Designing a minibinder for PTS lactose/cellobiose transporter subunit IIA

The target, PTS lactose/cellobiose transporter subunit IIA from Lacticaseibacillus: MSEDEINKVSMQIILHAGDARNQISDALEKIGDQKFEAATNLLTAAQENIKKAHEAQTNTIQAAAQGTEIPYSVLFSHAQDTLMTIMSEMNIAKQLIRLFKRVDFKEE

The starting minibinder: MSARRKLAEGIREFAEQGYYHLARFLLRALIEDPSLETIRRAAYYAKDFAHVELSEEEKEEVRRGIEELFRRLQ

All structures and binding outcomes here are computer predictions, not measurements.

Design 1. Q: The starting binder is the first template, the design to beat. Does predicted binding survive phenylalanine in place of its Tyr19 intact? A: No, it weakens. In a binder loop, Tyr19 hydrogen-bonds to target Ser88 and Asn91 and rests against Ile92. Phenylalanine keeps the ring but lacks the hydroxyl, and no reliable complex emerges, suggesting that the hydroxyl helps anchor the loop.

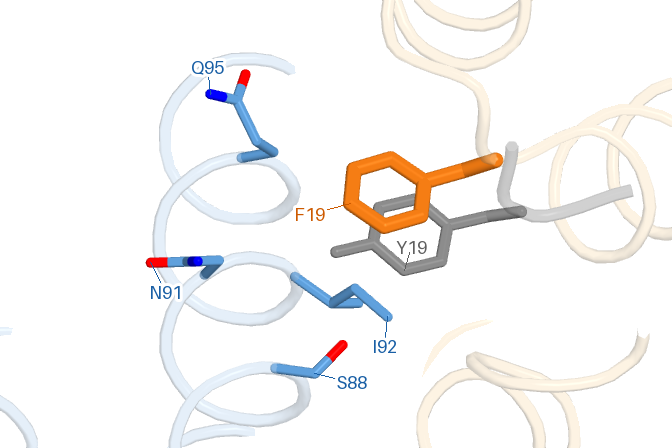
Phenylalanine (orange) in place of Tyr19 (gray), with target Ser88, Asn91, Ile92 and Gln95 (blue). Each close-up shows one of several predicted models, with close polar atoms joined by dashes; the text goes by what most predictions agree on, which may be fewer bonds.

Design 2. Q: Does predicted binding rise with tyrosine in place of Lys6 and arginine in place of Glu13? A: Yes, it rises sharply. In the binder's first helix, Lys6 hydrogen-bonds to the backbone of target Arg102, whereas Tyr6 bonds to that of Arg98 and lies against Leu99 and Arg102. Binder position 13 gives up its salt bridge to target Arg102. The ring's broader packing may help, though this design cannot separate the two mutations. Both enter the template.

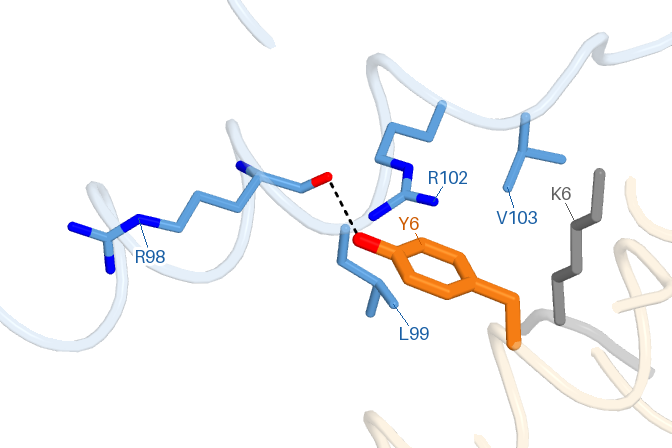
Tyrosine in place of Lys6, with target Arg98, Leu99, Arg102 and Val103.

Design 3. Q: Do lysine in place of Leu7, glutamine in place of Leu26 and valine in place of Ala43 improve complementarity with the target? A: No, predicted binding worsens greatly. In the template, Leu7 meets target Leu99 and Val103, Leu26 grazes target Phe100, and Ala43 sits against target Ile31. The mutant cannot be placed confidently. Polar groups probably suit this hydrophobic surface poorly, but no single mutation can be blamed.

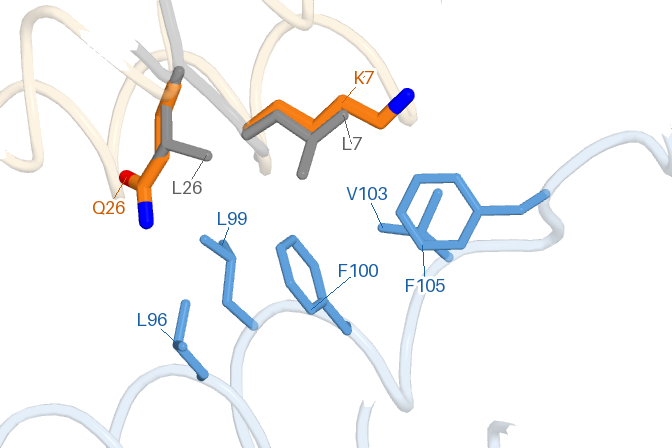
Lysine in place of Leu7 and glutamine in place of Leu26, overlaid on the template's pose, with target Leu99, Phe100 and Val103.

Design 4. Q: Which way does predicted affinity move with glutamine in place of Leu7, tyrosine in place of Phe14 and methionine in place of Leu26? A: Steeply downward. The template's Phe14, in the first helix, nestles against target Ile92, Gln95 and Leu96. The mutant has no dependable pose, but the added polarity at binder positions 7 and 14 may be costly to bury.

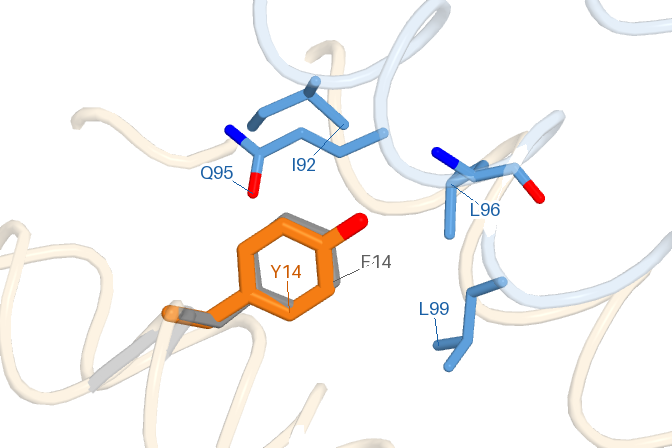
Tyrosine in place of Phe14, overlaid on the template's pose, with target Ile92, Gln95 and Leu96.

Design 5. Q: Does predicted binding survive glutamate in place of Tyr6 and asparagine in place of Tyr19? A: No, it weakens severely. Each binder tyrosine combines hydrogen bonding with hydrophobic packing, one on target Leu99 and the other on Ile92. The smaller, polar replacements probably cannot do both jobs, and no convincing complex forms in the model.

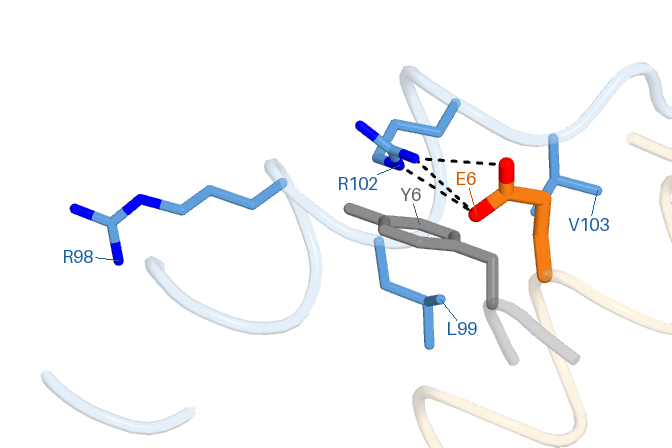
Glutamate in place of Tyr6, with target Arg98, Leu99 and Arg102.

Design 6. Q: Does computed binding rise with serine in place of Tyr19 and methionine in place of Ala43? A: No, it falls a long way. Serine is probably too short to reach target Ser88 and Asn91, while methionine, in the binder's third helix, may crowd target Ile31. The pose is too uncertain to confirm either idea.

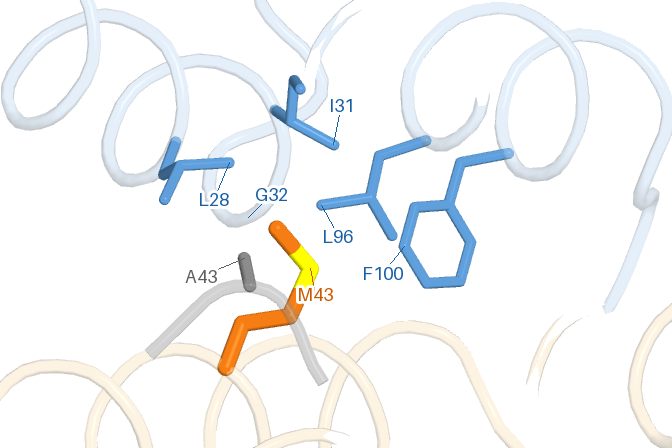
Methionine in place of Ala43, with target Leu28, Ile31, Gly32 and Phe100.

Design 7. Q: Do alanine in place of Tyr6 and serine in place of Lys47 improve the fit to the target? A: No, predicted binding is much worse. Binder Ala6 loses the hydrogen bond to target Arg98 and only brushes Leu99, Arg102 and Val103. In the binder's third helix, Ser47 gains a hydrogen bond to target Glu89 but loses lysine's contact with Leu28. The losses from shortening both side chains appear to outweigh that gain.

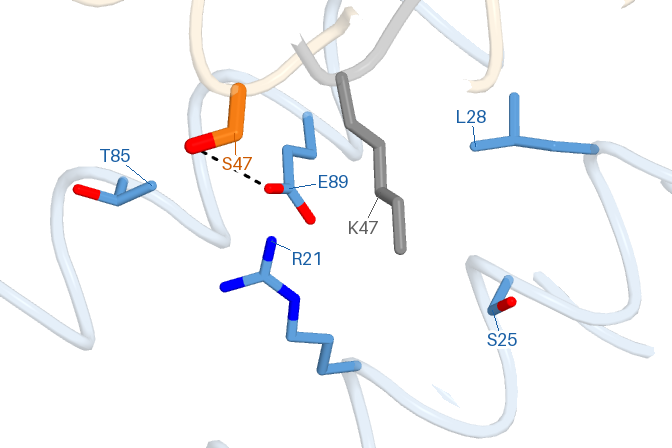
Serine in place of Lys47, with target Leu28 and Glu89.

Design 8. Q: Which direction does predicted affinity move with glutamate in place of Ser35? A: Upward. From a binder loop, Ser35 only skims target Phe105, Lys106 and Glu108. The longer, negatively charged glutamate forms a salt bridge with Lys106, a likely source of the gain. Meanwhile binder Arg40 gains contacts with target Gly32, Gln34 and Phe105, and binder Ile39 draws back from target Phe100. Glu35 joins the template.

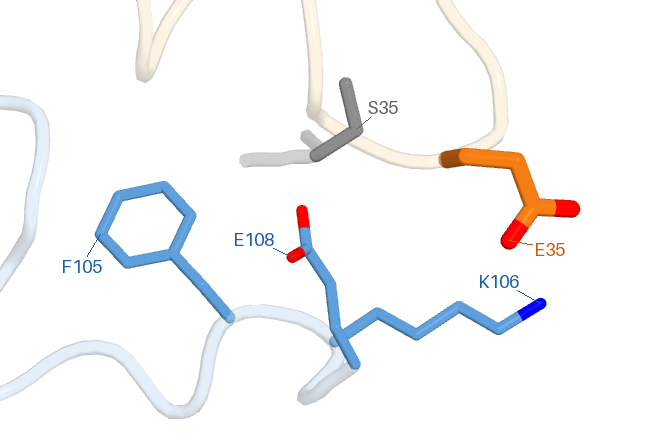
Glutamate in place of Ser35, with target Phe105, Lys106 and Glu108.

Design 9. Q: Does modelled binding stay intact with glutamate in place of Leu36 and glycine in place of Lys47? A: No, it weakens greatly. The binder's loop residue Leu36 covers target Phe105, and its Lys47 lies along target Ser25, Leu28 and Glu89. The mutant finds no reliable pose. A negative charge may suit Phe105 poorly, while glycine removes a side chain and could loosen the helix.

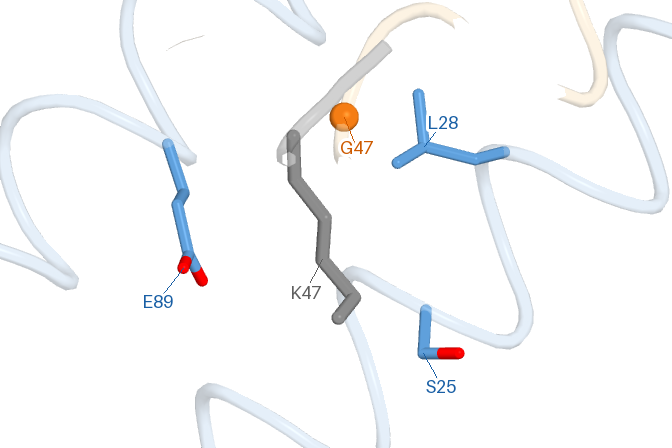
Glycine in place of Lys47, with target Ser25, Leu28 and Glu89.

Design 10. Q: Does predicted binding rise with lysine in place of Tyr6? A: No, it falls sharply. Restoring the starting residue removes the ring that spans target Leu99, Arg102 and Val103, and the binder's placement becomes uncertain. This lone mutation shows that Tyr6 matters in a template carrying Arg13.

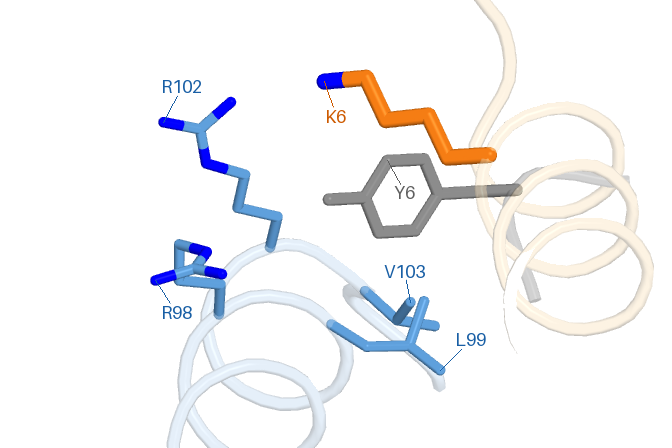
Lysine in place of Tyr6, with target Arg98, Leu99, Arg102 and Val103.

Design 11. Q: Do lysine in place of Tyr6 and glutamate in place of Arg13 improve complementarity? A: No, predicted binding is about unchanged, and the template stays. Binder Lys6 hydrogen-bonds to the backbone of target Arg102 and touches Val103, while binder Glu13 only grazes Arg102. Comparison with design 10 shows that Glu13 makes Lys6 tolerable. Charge balance may be why: Lys6 and Arg13 together could repel the target's Arg98 and Arg102, which glutamate would offset.

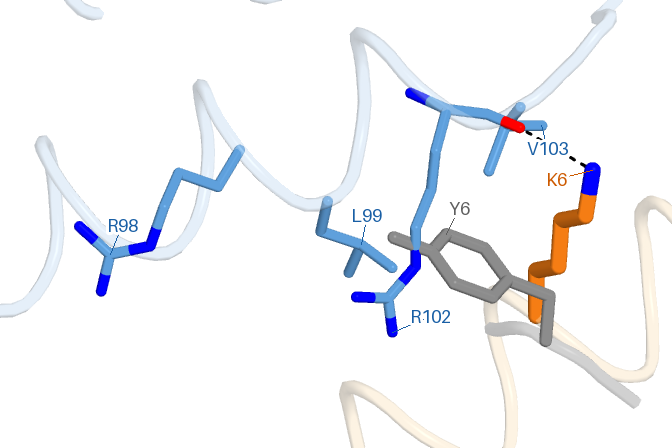
Lysine in place of Tyr6, with target Arg98, Leu99, Arg102 and Val103.

Design 12. Q: Which way does computed affinity move with leucine in place of Phe25, valine in place of Ile39 and proline in place of Ala43? A: Upward. In the binder's third helix, Val39 settles against target Phe105, which isoleucine hardly contacts. Proline often disrupts helices, yet here it keeps alanine's contacts with target Ile31 and Phe100 and adds Gly32. Binder Tyr44 gains hydrogen bonds to the target backbone at Gly32 and Asp33, as does binder Tyr6 at target Leu99. Position 25, in the binder's second helix, makes no lasting contact either way. Closer seating may explain the gain, and all three mutations enter the template with the credit shared.

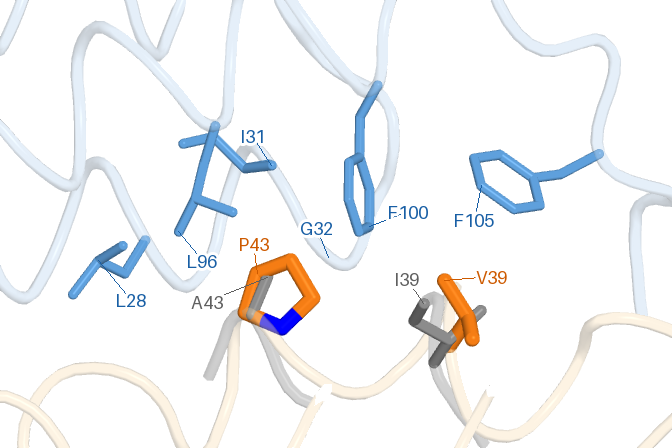
Proline in place of Ala43 and valine in place of Ile39, with target Ile31, Gly32, Phe100 and Phe105.

Design 13. Q: Does predicted binding survive threonine in place of Leu36 and isoleucine in place of Tyr44? A: No, it weakens severely. Threonine offers target Phe105 less hydrophobic surface than leucine does, and isoleucine cannot make tyrosine's hydrogen bonds to target Gly32 and Asp33. With two mutations and no trustworthy pose, this design alone does not show that either contact is essential.

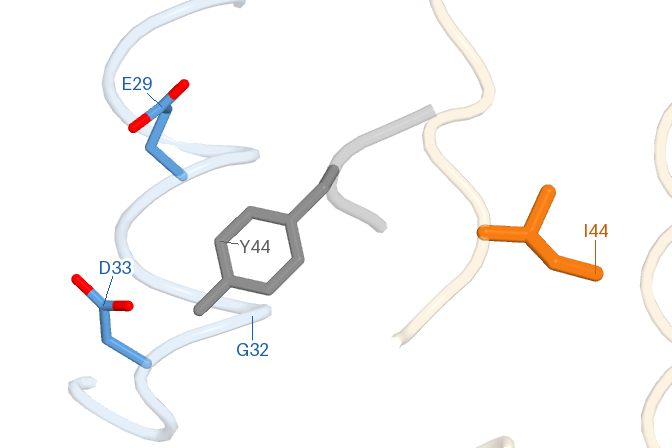
Isoleucine in place of Tyr44, overlaid on the template's pose, with target Glu29, Gly32 and Asp33.

Design 14. Q: Does modelled binding rise with tryptophan in place of Tyr6 and methionine in place of Val39? A: No, it falls steeply. Tryptophan lacks tyrosine's hydroxyl and may lose the backbone hydrogen bonds to target Arg98 and Leu99. Methionine may be too long for valine's spot beside target Phe105. No confident complex is available to settle the matter.

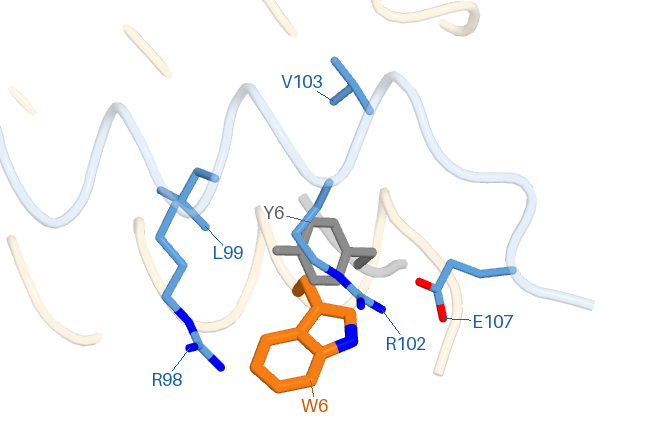
Tryptophan in place of Tyr6, with target Arg98, Leu99, Arg102 and Val103.

Design 15. Q: Does lysine in place of Tyr6 improve complementarity in the present template? A: No, predicted binding worsens greatly. Tyrosine's packing and its bonds to target Arg98 and Leu99 give way to an uncertain pose. The binder still carries Arg13, so the result agrees with design 10 and the proposed charge repulsion.

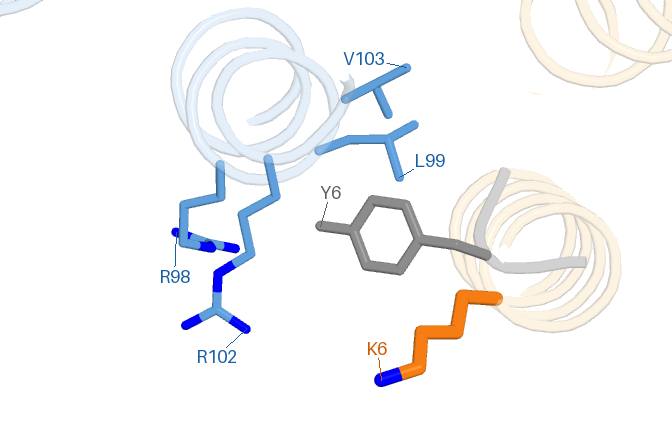
Lysine in place of Tyr6, overlaid on the template's pose, with target Arg98, Leu99 and Arg102.

Design 16. Q: Where does predicted affinity move with threonine in place of Tyr44? A: Essentially nowhere, and the template keeps Tyr44. Threonine still touches target Glu29 but loses the hydrogen bonds to Gly32 and Asp33. Binder Arg40 shifts its hydrogen bond from target Gly32 to Gln34, and binder Arg41 takes over at Gly32, perhaps compensating. This tolerance points toward Thr36 as the trouble in design 13, although isoleucine at 44 need not behave like threonine.

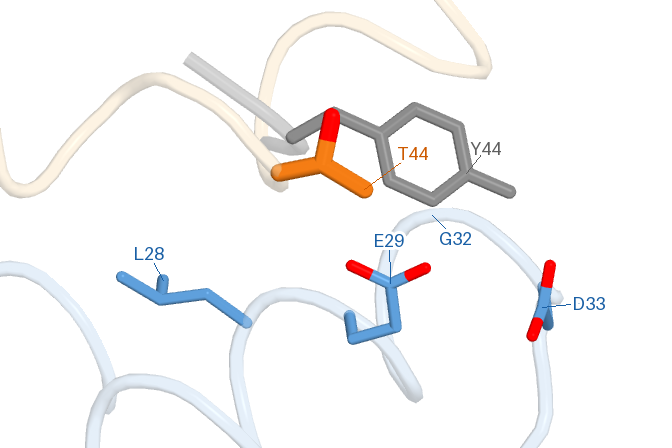
Threonine in place of Tyr44, with target Glu29, Gly32 and Asp33.

Design 17. Q: Does predicted binding survive leucine in place of Arg40 and isoleucine in place of Lys47? A: No, it weakens sharply. Template Arg40 hydrogen-bonds to the backbone of target Gly32 and leans on Phe105, while template Lys47 meets target Ser25 and Glu89. The mutant cannot be positioned reliably, plausibly because hydrocarbon side chains supply neither the hydrogen bond nor a positive charge near Glu89.

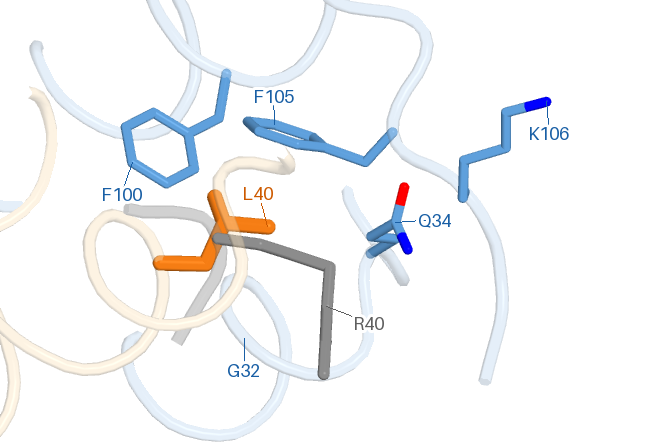
Leucine in place of Arg40, overlaid on the template's pose, with target Gly32, Gln34 and Phe105.

The best overall is design 12: MSARRYLAEGIRRFAEQGYYHLARLLLRALIEDPELETVRRAPYYAKDFAHVELSEEEKEEVRRGIEELFRRLQ

It carries Tyr6, Arg13, Leu25, Glu35, Val39 and Pro43, has a confidently modelled interface, and is predicted to bind far better than the starting binder.

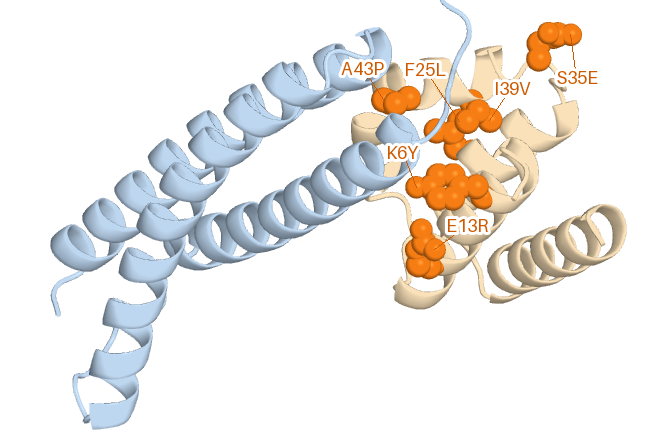
The final complex, with the target pale blue, the binder pale orange and side chains that differ from the start as orange spheres.

The predictions favor a binder that covers the target's hydrophobic surface with nonpolar side chains. Binder Leu7 sits on target Leu99 and Val103, Phe14 on target Ile92 and Leu96, Leu22 on target Ile92, Leu36 and Val39 on target Phe105, and a compact Pro43 on target Ile31 and Phe100. Tyrosine suits binder positions 6 and 19, where it both packs and hydrogen-bonds.

Around this core they favor polar side chains with reach: binder Gln17 toward target Asn91 and Gln95, Arg40 toward the target backbone at Gly32, and Lys47 and His51 toward target Glu89. Glutamate helps at binder position 35, though its salt bridge is not among the final model's steady contacts. Position 44 accepts tyrosine or threonine.

The clearest things to avoid in the binder are removing Tyr19's hydroxyl and pairing Lys6 with Arg13. Less certainly, since the mutations come in combination, the predictions also disfavor added polarity at positions 7, 14 and 36, methionine at 39 or 43, and short or purely hydrophobic replacements for the long, basic side chains at 40 and 47.